The binder covered a surface built around an exposed β-strand, with a helix and a hydrophobic patch on one side and a proline-containing loop on the other. This surface belonged to a cytosolic protein from Capnocytophaga canimorsus.

Target sequence: MVHNGYKDAVDDVNSGKTPLEGYEGHKVGNNTRKSNYGEMNTDLKMESITEIDGKPASLTALHEKITDIDTPIKQGIDHIYQNATPPPKYVIVESKYGSSTLNPKTKDGPQMSDDWIKGNNRLDKIVGKEKALEIKEVLDNGEVDRVLSKINTNGNVT

Starting minibinder, 66 residues: MVLKIKSFTPTRMILGNGKFNTQYMYIVVDLETGDEYAVYIAYDENGEVVYAHVIRLRRRRRRRRR

Co-folded model of the target and the binder:
């Protein structure tokens, strides 16, 4: 593992050994790295859980995982997981680093609302048209959990 | 002050121990002033409030007229 190379940042985050400020070349207040750090740690957390509400859960990402701490920020949904042992069938997750929270006023309504999730082709862009239709169909009947994951400076969910 | 809830968004919050709290984000308007607020209230799995947070949203009157 080499801290002076960006391609090695995924190994650092996956190992849980390096807090965000430990990466060579980053600066306090770098929003791209903060966002990517939060998303990487969220994937680790969500794929590690074995239960939701006392019921078995086994989550697999349907989205492309972040592998570079400097990945350009994309707008839209951060994470969608498929659950091998419903309920729920799907879990949509937003990652927030530090004290940030859900945006109460987007052009498509509050972040994580039905209108926001279904709007602006957000689902189509992250999972493709066919899967997006399936998820939209089950969104209204409660088969999709909506999760906020807040990641602290050490990569832990708070 | 006469507050009305315009909408709310329920979201689960994943915790370090693998359990979840439930957070509601309410959009609230003061019918006397037109001011809007985002009110976040989080509940643990027993239904007890674990935090509440309020932020004032941008002023509508100035934006709408310009």
């Amino acid at each position: 593992m080499v801290h002076n190379g960006y391609k090695d940042a995924v190994d650092d985050v996956n190992s849980g050994k390096t807090p965000l400020e430990g990466y060579e070349g980053h600066k306090v207040g770098n929003n791209t790295r903060k966002s990517n750090y939060g998303e990487m740690n969220t994937d680790l957390k969500m794929e590690s859980i074995t239960e939701i509400d006392g019921k078995p859960a086994s989550l697999t990402a349907l989205h492309e995982k972040i592998t570079d701490i400097d990945t350009p920020i994309k707008q839209g949904i951060d994470h969608i997981y498929q659950n091998a042992t419903p309920p729920p069938k799907y879990v949509i997750v937003e990652s927030k680093y530090g004290s940030s929270t859900l945006n109460p006023k987007t052009k498509d309504g509050p972040q994580m609302s039905d209108d926001w999730i279904k709007g602006n082709n957000r689902l189509d862009k992250i999972v493709g048209k066919e899967k997006a239709l399936e998820i939209k169909e089950v969104l209204d009947n409660g088969e999709v959990d909506r999760v906020l994951s807040k990641i602290n400076t050490n990569g832990n969910v708070t | 002050m006469v507050l009305k809830i315009k909408s709310f968004t329920p979201t689960r919050m994943i915790l370090g121990n693998g359990k979840f709290n439930t957070q509601y984000m309410y959009i609230v308007v003061d019918l006397e002033t037109g001011d809007e607020y985002a009110v976040y209230i989080a509940y643990d799995e027993n239904g007890e409030v674990v935090y509440a947070h309020v932020i004032r949203l941008r002023r509508r009157r100035r934006r709408r007229r310009r």

The binder's first strand paired with the target strand through backbone hydrogen bonds to R146 and L148, while its second and third strands lay against the target loop around P104. All structures here were computed, and outcomes reflect predicted interface quality rather than measured affinity. Each design was made by editing the current lead, initially the starting binder, and was compared with it.

## Design 1

In R12K+L15M+R61S, binder R12 had formed salt bridges with target D53 and D145. Binder L15 had only grazed the target, and R61 had no lasting contact. Predicted affinity was higher, and this became the current lead. K12 kept both salt bridges and the strand pairing, while the other two positions stayed peripheral, so the contacts did not explain the gain.

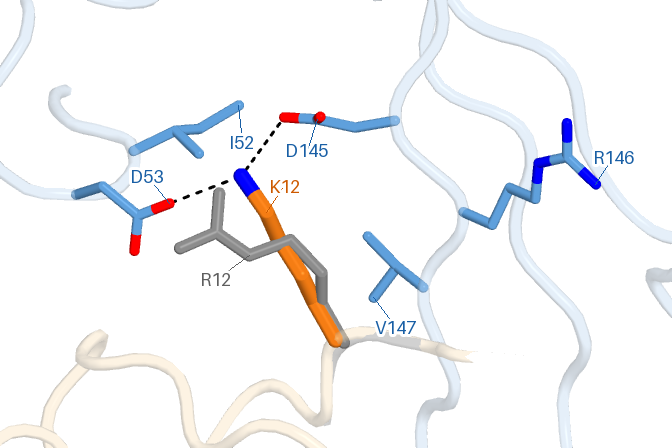
R12K, with the old side chain gray, the new one orange, and target residues including D53 and D145 blue. These views use one predicted model apiece and draw its polar contacts as dashes; some don't hold up in repeat predictions, and the text doesn't count them.

## Design 2

I14V+F20W changed two binder residues that met target V147: I14, which also reached target K45, M46 and S149, and F20, which rested on target I52. The design scored far below the current lead and had no reliable binding arrangement. Shrinking one side chain while enlarging its neighbor may have spoiled their shared fit.

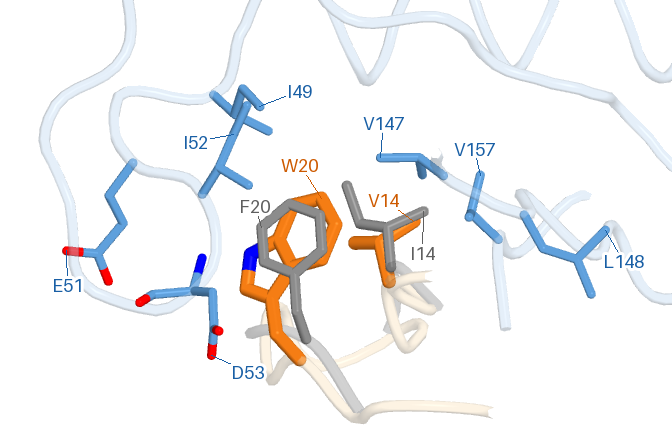
I14V+F20W beside target I49, I52, V147 and V157.

## Design 3

K12M+Q23W+M25I replaced the binder's salt-bridging lysine, a glutamine at the rim, and a methionine lying on target L102, N103, P104 and P110. The modelled interface deteriorated sharply, leaving the binder's placement uncertain. Loss of the positive charge was one plausible cause among the three changes.

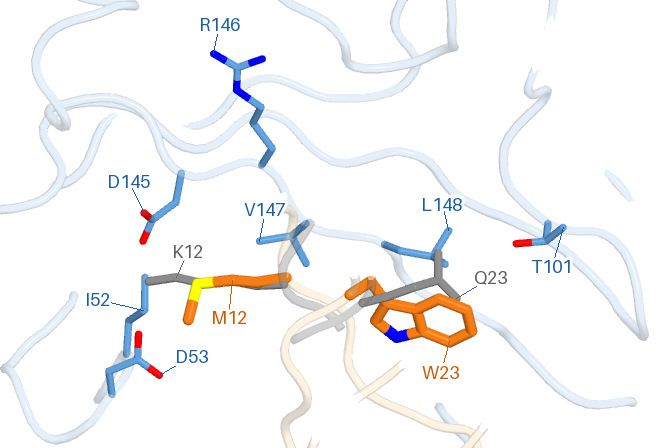
K12M+Q23W laid onto the earlier design's pose, near target D53, T101 and D145.

## Design 4

T11G+F20M+M25H altered binder T11, which touched target L102 and the paired strand, along with the packing residues F20 and M25. Predicted affinity was much lower, and no dependable complex emerged. Glycine may have loosened the binder strand, and either other edit could have weakened hydrophobic packing.

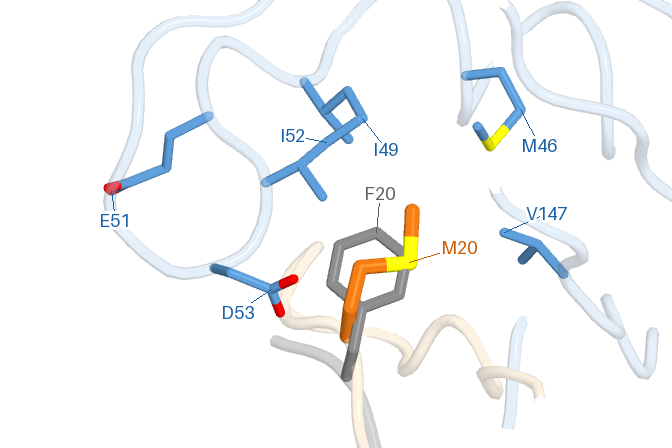
F20M among target I49, I52 and V147.

## Design 5

Before M13V+G18W, binder M13 rested on target L148, and G18 brushed target K45 and E51. This design scored well below the current lead. It could not be positioned with confidence, perhaps because tryptophan did not suit the space or backbone shape available to glycine.

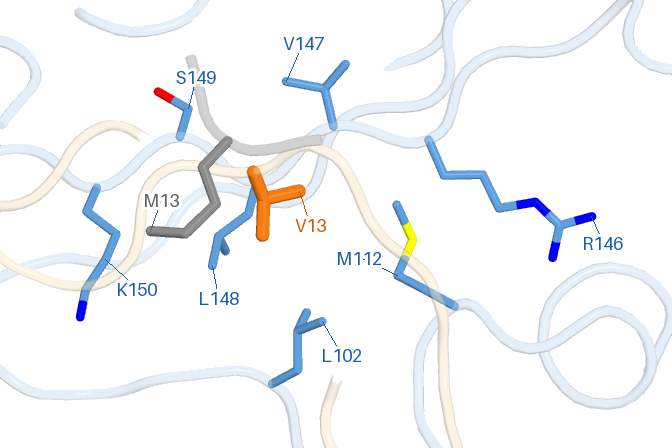
M13V laid onto the earlier design's pose, beside target L148 and K150.

## Design 6

T9V+T11V exchanged hydroxyl groups for methyl groups at binder T9, which contacted target M112, and T11, which contacted target L102 and R146 through L148. The modelled interface improved, and both edits were carried forward. V9 added target P110 and S113, while V11 kept target L102 and R146. Valine probably suited these largely nonpolar surroundings, although neither edit was tested alone.

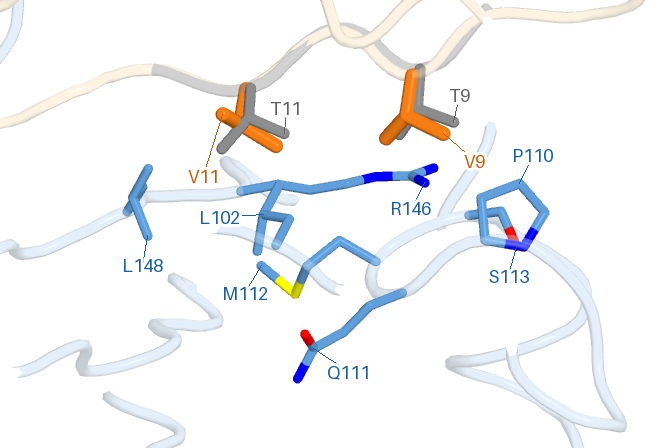
T9V+T11V with target L102, P110, M112 and S113.

## Design 7

I14L+Y40R changed binder I14, nestled between the target's helix and strand, and Y40, which touched target T101 and hydrogen-bonded to the L102 backbone. Predicted affinity was lower. L14 traded target I49 and V147 for V157, while R40 preserved the tyrosine's contacts. Either edit could have been responsible.

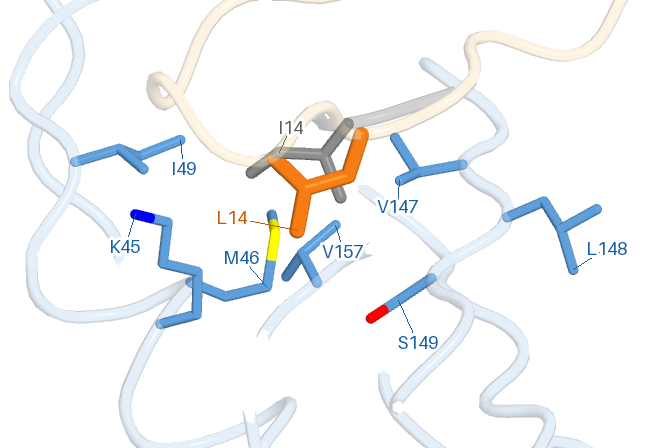
I14L amid target M46, I49, V147 and V157.

## Design 8

I14L+G16P+R62F combined the same leucine with edits at binder G16, whose backbone bonded to target K45, and R62, which had no stable partner. The design scored below the current lead. P16 kept the bond and added target V157 and T158, but L14 lost target M46, I49 and V147, which may have outweighed the additions.

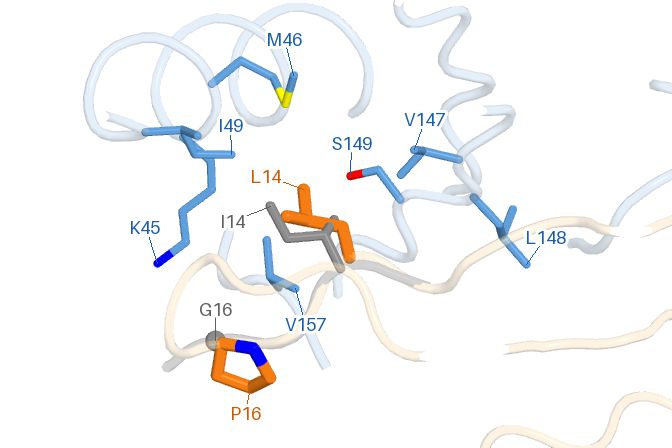
I14L+G16P near target K45, M46 and V157.

## Design 9

K12R+I14L edited both binder residues that hydrogen-bonded to the backbone of target L148. The modelled interface deteriorated greatly. R12 retained the salt bridges, and L14 again lost target M46, I49 and V147. Together with design 1, this suggested a preference for lysine at position 12, though the contacts did not account for so large a drop.

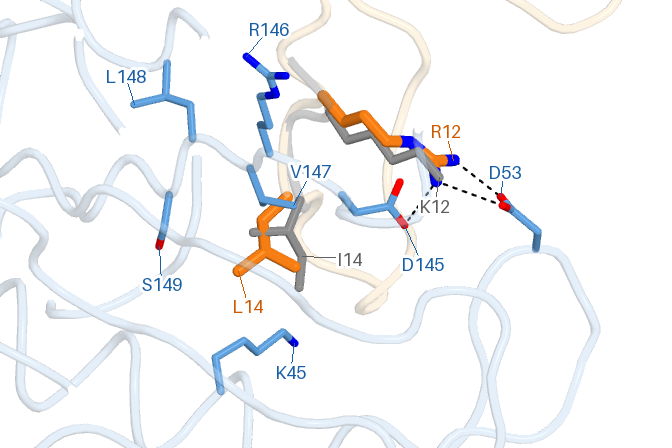
K12R+I14L with target K45, D53, D145 and L148.

## Design 10

I14L+V39I+Y40R repeated the edits of design 7 and added one at binder V39, which had no regular contact with the target. Predicted affinity was lower than for the current lead. I39 gained no partner, and L14 packed as in design 7. R40 lost the hydrogen bond to target L102, possibly contributing to the decline.

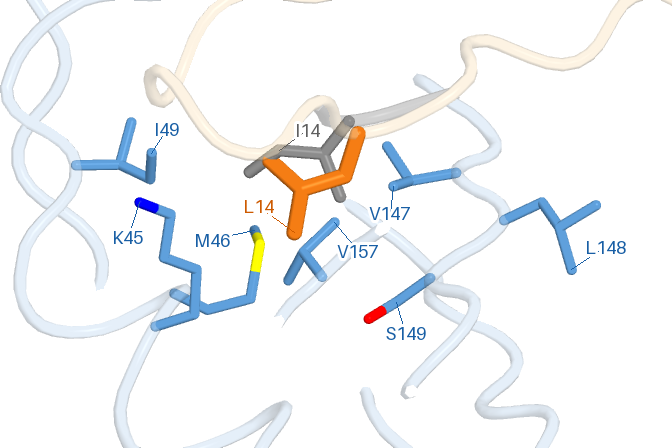
I14L beside target K45, M46, S149 and V157.

## Design 11

V9T+F20Y+M25F changed binder V9 beside target M112, F20 against target I49, I52 and V147, and M25 on the target's P104 loop. It scored far below the current lead, with no trustworthy docked structure. New hydroxyl groups at nonpolar contacts, or a rigid ring in place of flexible methionine, may have interfered.

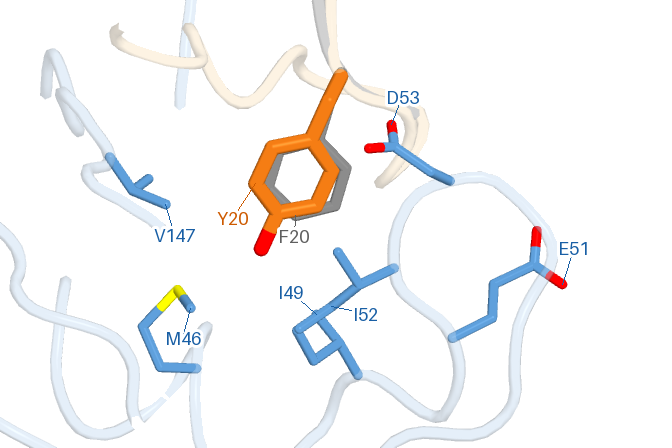
F20Y near target I49, I52 and V147.

## Design 12

V11Y+I14R+E36N replaced two binder residues packed along the target strand, as well as E36, the salt-bridge partner of target K105. Predicted affinity was far lower, and the binding geometry was unresolved. Arginine was probably ill suited to a hydrophobic site beside target K45, though tyrosine's bulk and the missing acid could also have mattered.

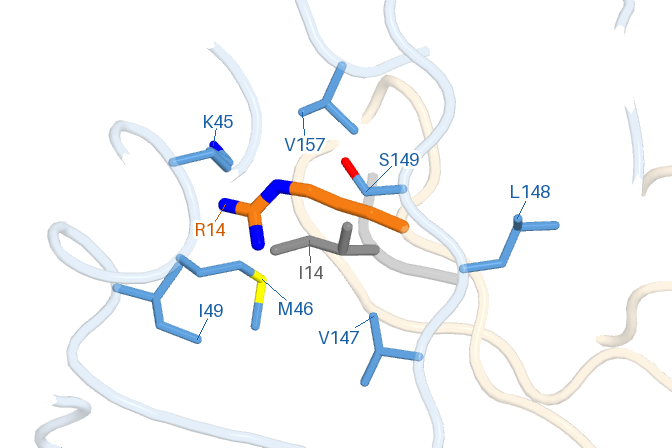
I14R laid onto the earlier design's pose, among target K45, M46 and V147.

## Design 13

M13L+Q23E edited binder M13, which lay on target L148, and Q23, which skimmed target T101, L102 and L148. The design scored above the current lead and replaced it. L13 touched both target L148 and K150, E23 formed a salt bridge with that lysine, and binder Y51 gained a hydrogen bond to it. Engaging target K150 from several sides was the likely benefit.

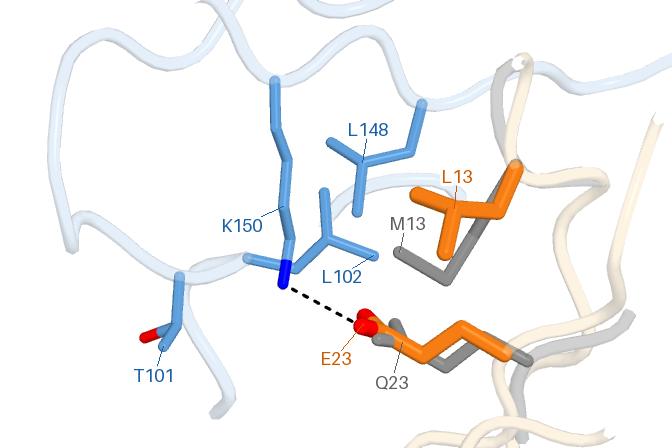
M13L+Q23E with target T101, L102, L148 and K150.

## Design 14

In P10K+I14L+G16P, binder P10 had lacked a consistent contact, I14 had met target K45, M46, V147 and S149, and G16 had bonded to target K45. Predicted affinity was higher, and all three edits were kept. L14 retained target M46 and exchanged V147 for V157, which P16 also touched. K10 only brushed target R146.

Design 8 had also contained I14L+G16P, so the difference presumably lay in the third edit or in the newly inherited L13 and E23.

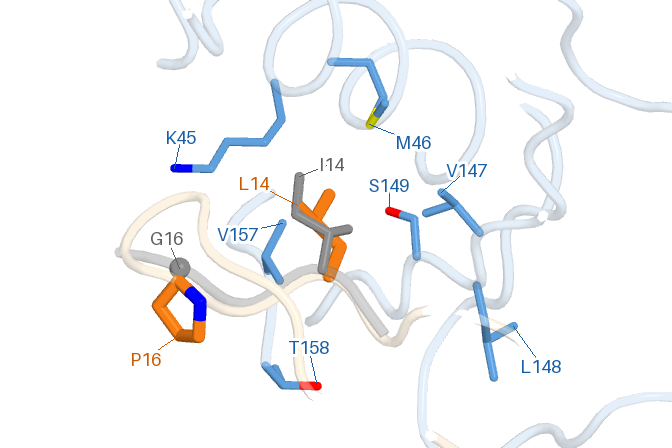
I14L+G16P beside target K45, M46, V157 and T158.

## Design 15

K12Y+L14V replaced the binder lysine that bridged target D53 and D145 and the leucine against the target helix. The modelled interface deteriorated markedly. Strand pairing survived and Y12 hydrogen-bonded to target D53, but both salt bridges vanished, and V14 fell short of target M46. Charge and side-chain reach may both have mattered.

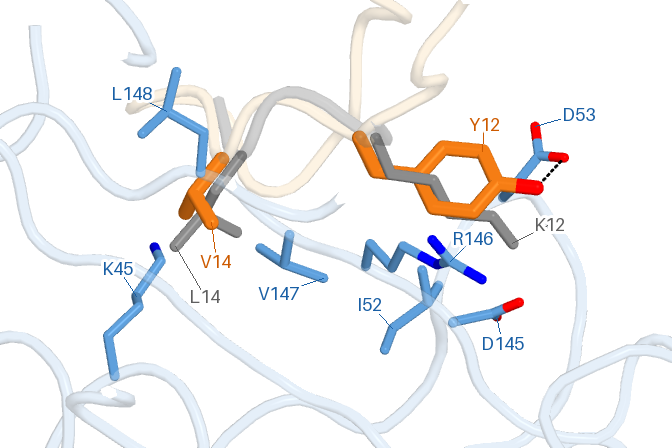
K12Y+L14V with target K45, I52, D53 and D145.

## Design 16

L14A+Y40V+L57V shortened three binder side chains: L14 by the target helix, Y40 at target T101 and L102, and L57 on target P104 and K105. Predicted affinity was much lower. The binder found no well-defined position, probably because so much packing surface was removed at once.

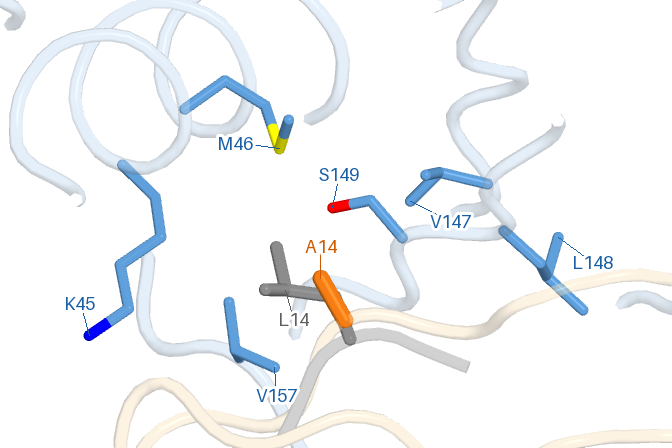
L14A laid onto the earlier design's pose, near target M46, S149 and V157.

## Design 17

L14S+I27L+A38K changed binder L14, which touched target M46 and V157, together with I27 and A38, both against target P104. The result scored far below the current lead and gave no convincing complex. A small polar serine and a long charged lysine may each have been a poor match for nonpolar sites.

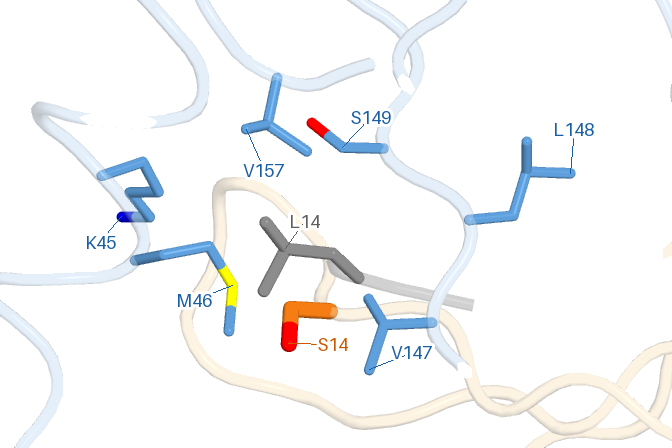
L14S laid onto the earlier design's pose, near target K45, M46 and V157.

## Design 18

L13M+L14I+G18N restored two starting residues along the paired strand and altered binder G18, which lightly touched target K45, I49 and E51. The modelled interface deteriorated. N18 hydrogen-bonded to target K45 and met I49, but binder F20 lost its contact with that isoleucine. I14 gave up target M46 and V157 for V147, and the salt bridge from binder E23 to target K150 disappeared. These losses may have exceeded the gains.

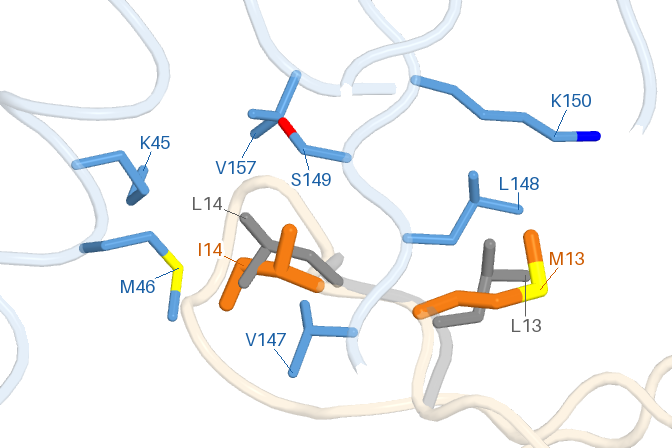
L13M+L14I with target M46, V147, L148 and K150.

## Design 19

L14A+F20I+Y40F edited binder L14 at the target helix, F20 on target I49, I52 and V147, and Y40, which hydrogen-bonded to target T101 and L102. Predicted affinity was far lower. A14 kept only its backbone pairing, I20 left the hydrophobic patch, and F40 touched target T101 without either hydrogen bond. Strand pairing apparently could not make up for the lost side-chain contacts.

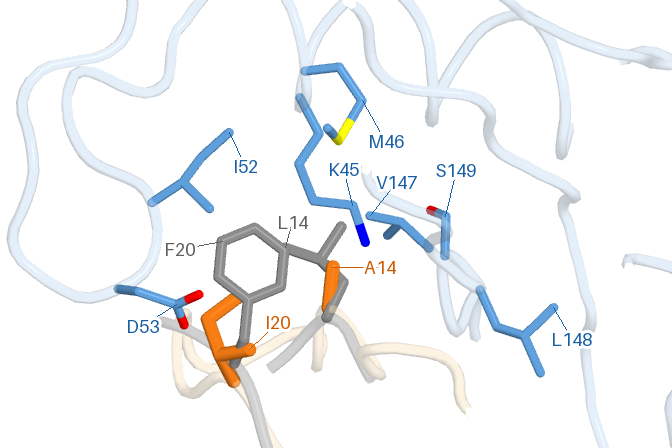
L14A+F20I among target M46, I52, V147 and L148.

## What the predictions favored

Design 14 was the best overall and scored far above the starting binder. It carried T9V+P10K+T11V+R12K+M13L+I14L+L15M+G16P+Q23E+R61S.

Final sequence: MVLKIKSFVKVKLLMPNGKFNTEYMYIVVDLETGDEYAVYIAYDENGEVVYAHVIRLRRRSRRRRR

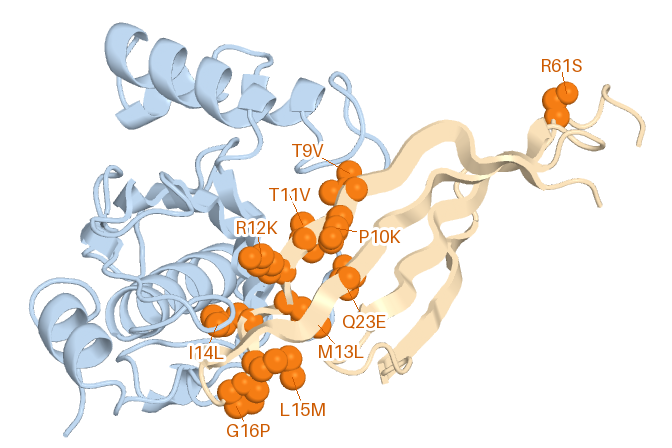
The final complex, with the target pale blue, the binder pale orange, and side chains that differ from the start as orange spheres.

The predictions favored a binder strand paired with target R146 and L148 through positions 12 and 14, supported by fitted hydrophobic side chains: valines at 9 and 11, leucine at 13, and phenylalanine at 20. Position 14 suited isoleucine or leucine depending on the other edits, with leucine joining the lead only alongside K10 and P16. Binder M25, I27, A38 and L57 covered target P104, and Y40 supplied hydrogen bonds nearby.

Around this packing, the favored charges complemented the target's: binder K12 faced target D53 and D145, binder E23 faced target K150, and binder E36 faced target K105.

The predictions disfavored designs that removed the charge at binder position 12, put a small or charged residue at 14, or replaced G18, F20, M25 or Y40. Because every design combined edits, these preferences were inferred from recurring patterns and were not established for any residue alone.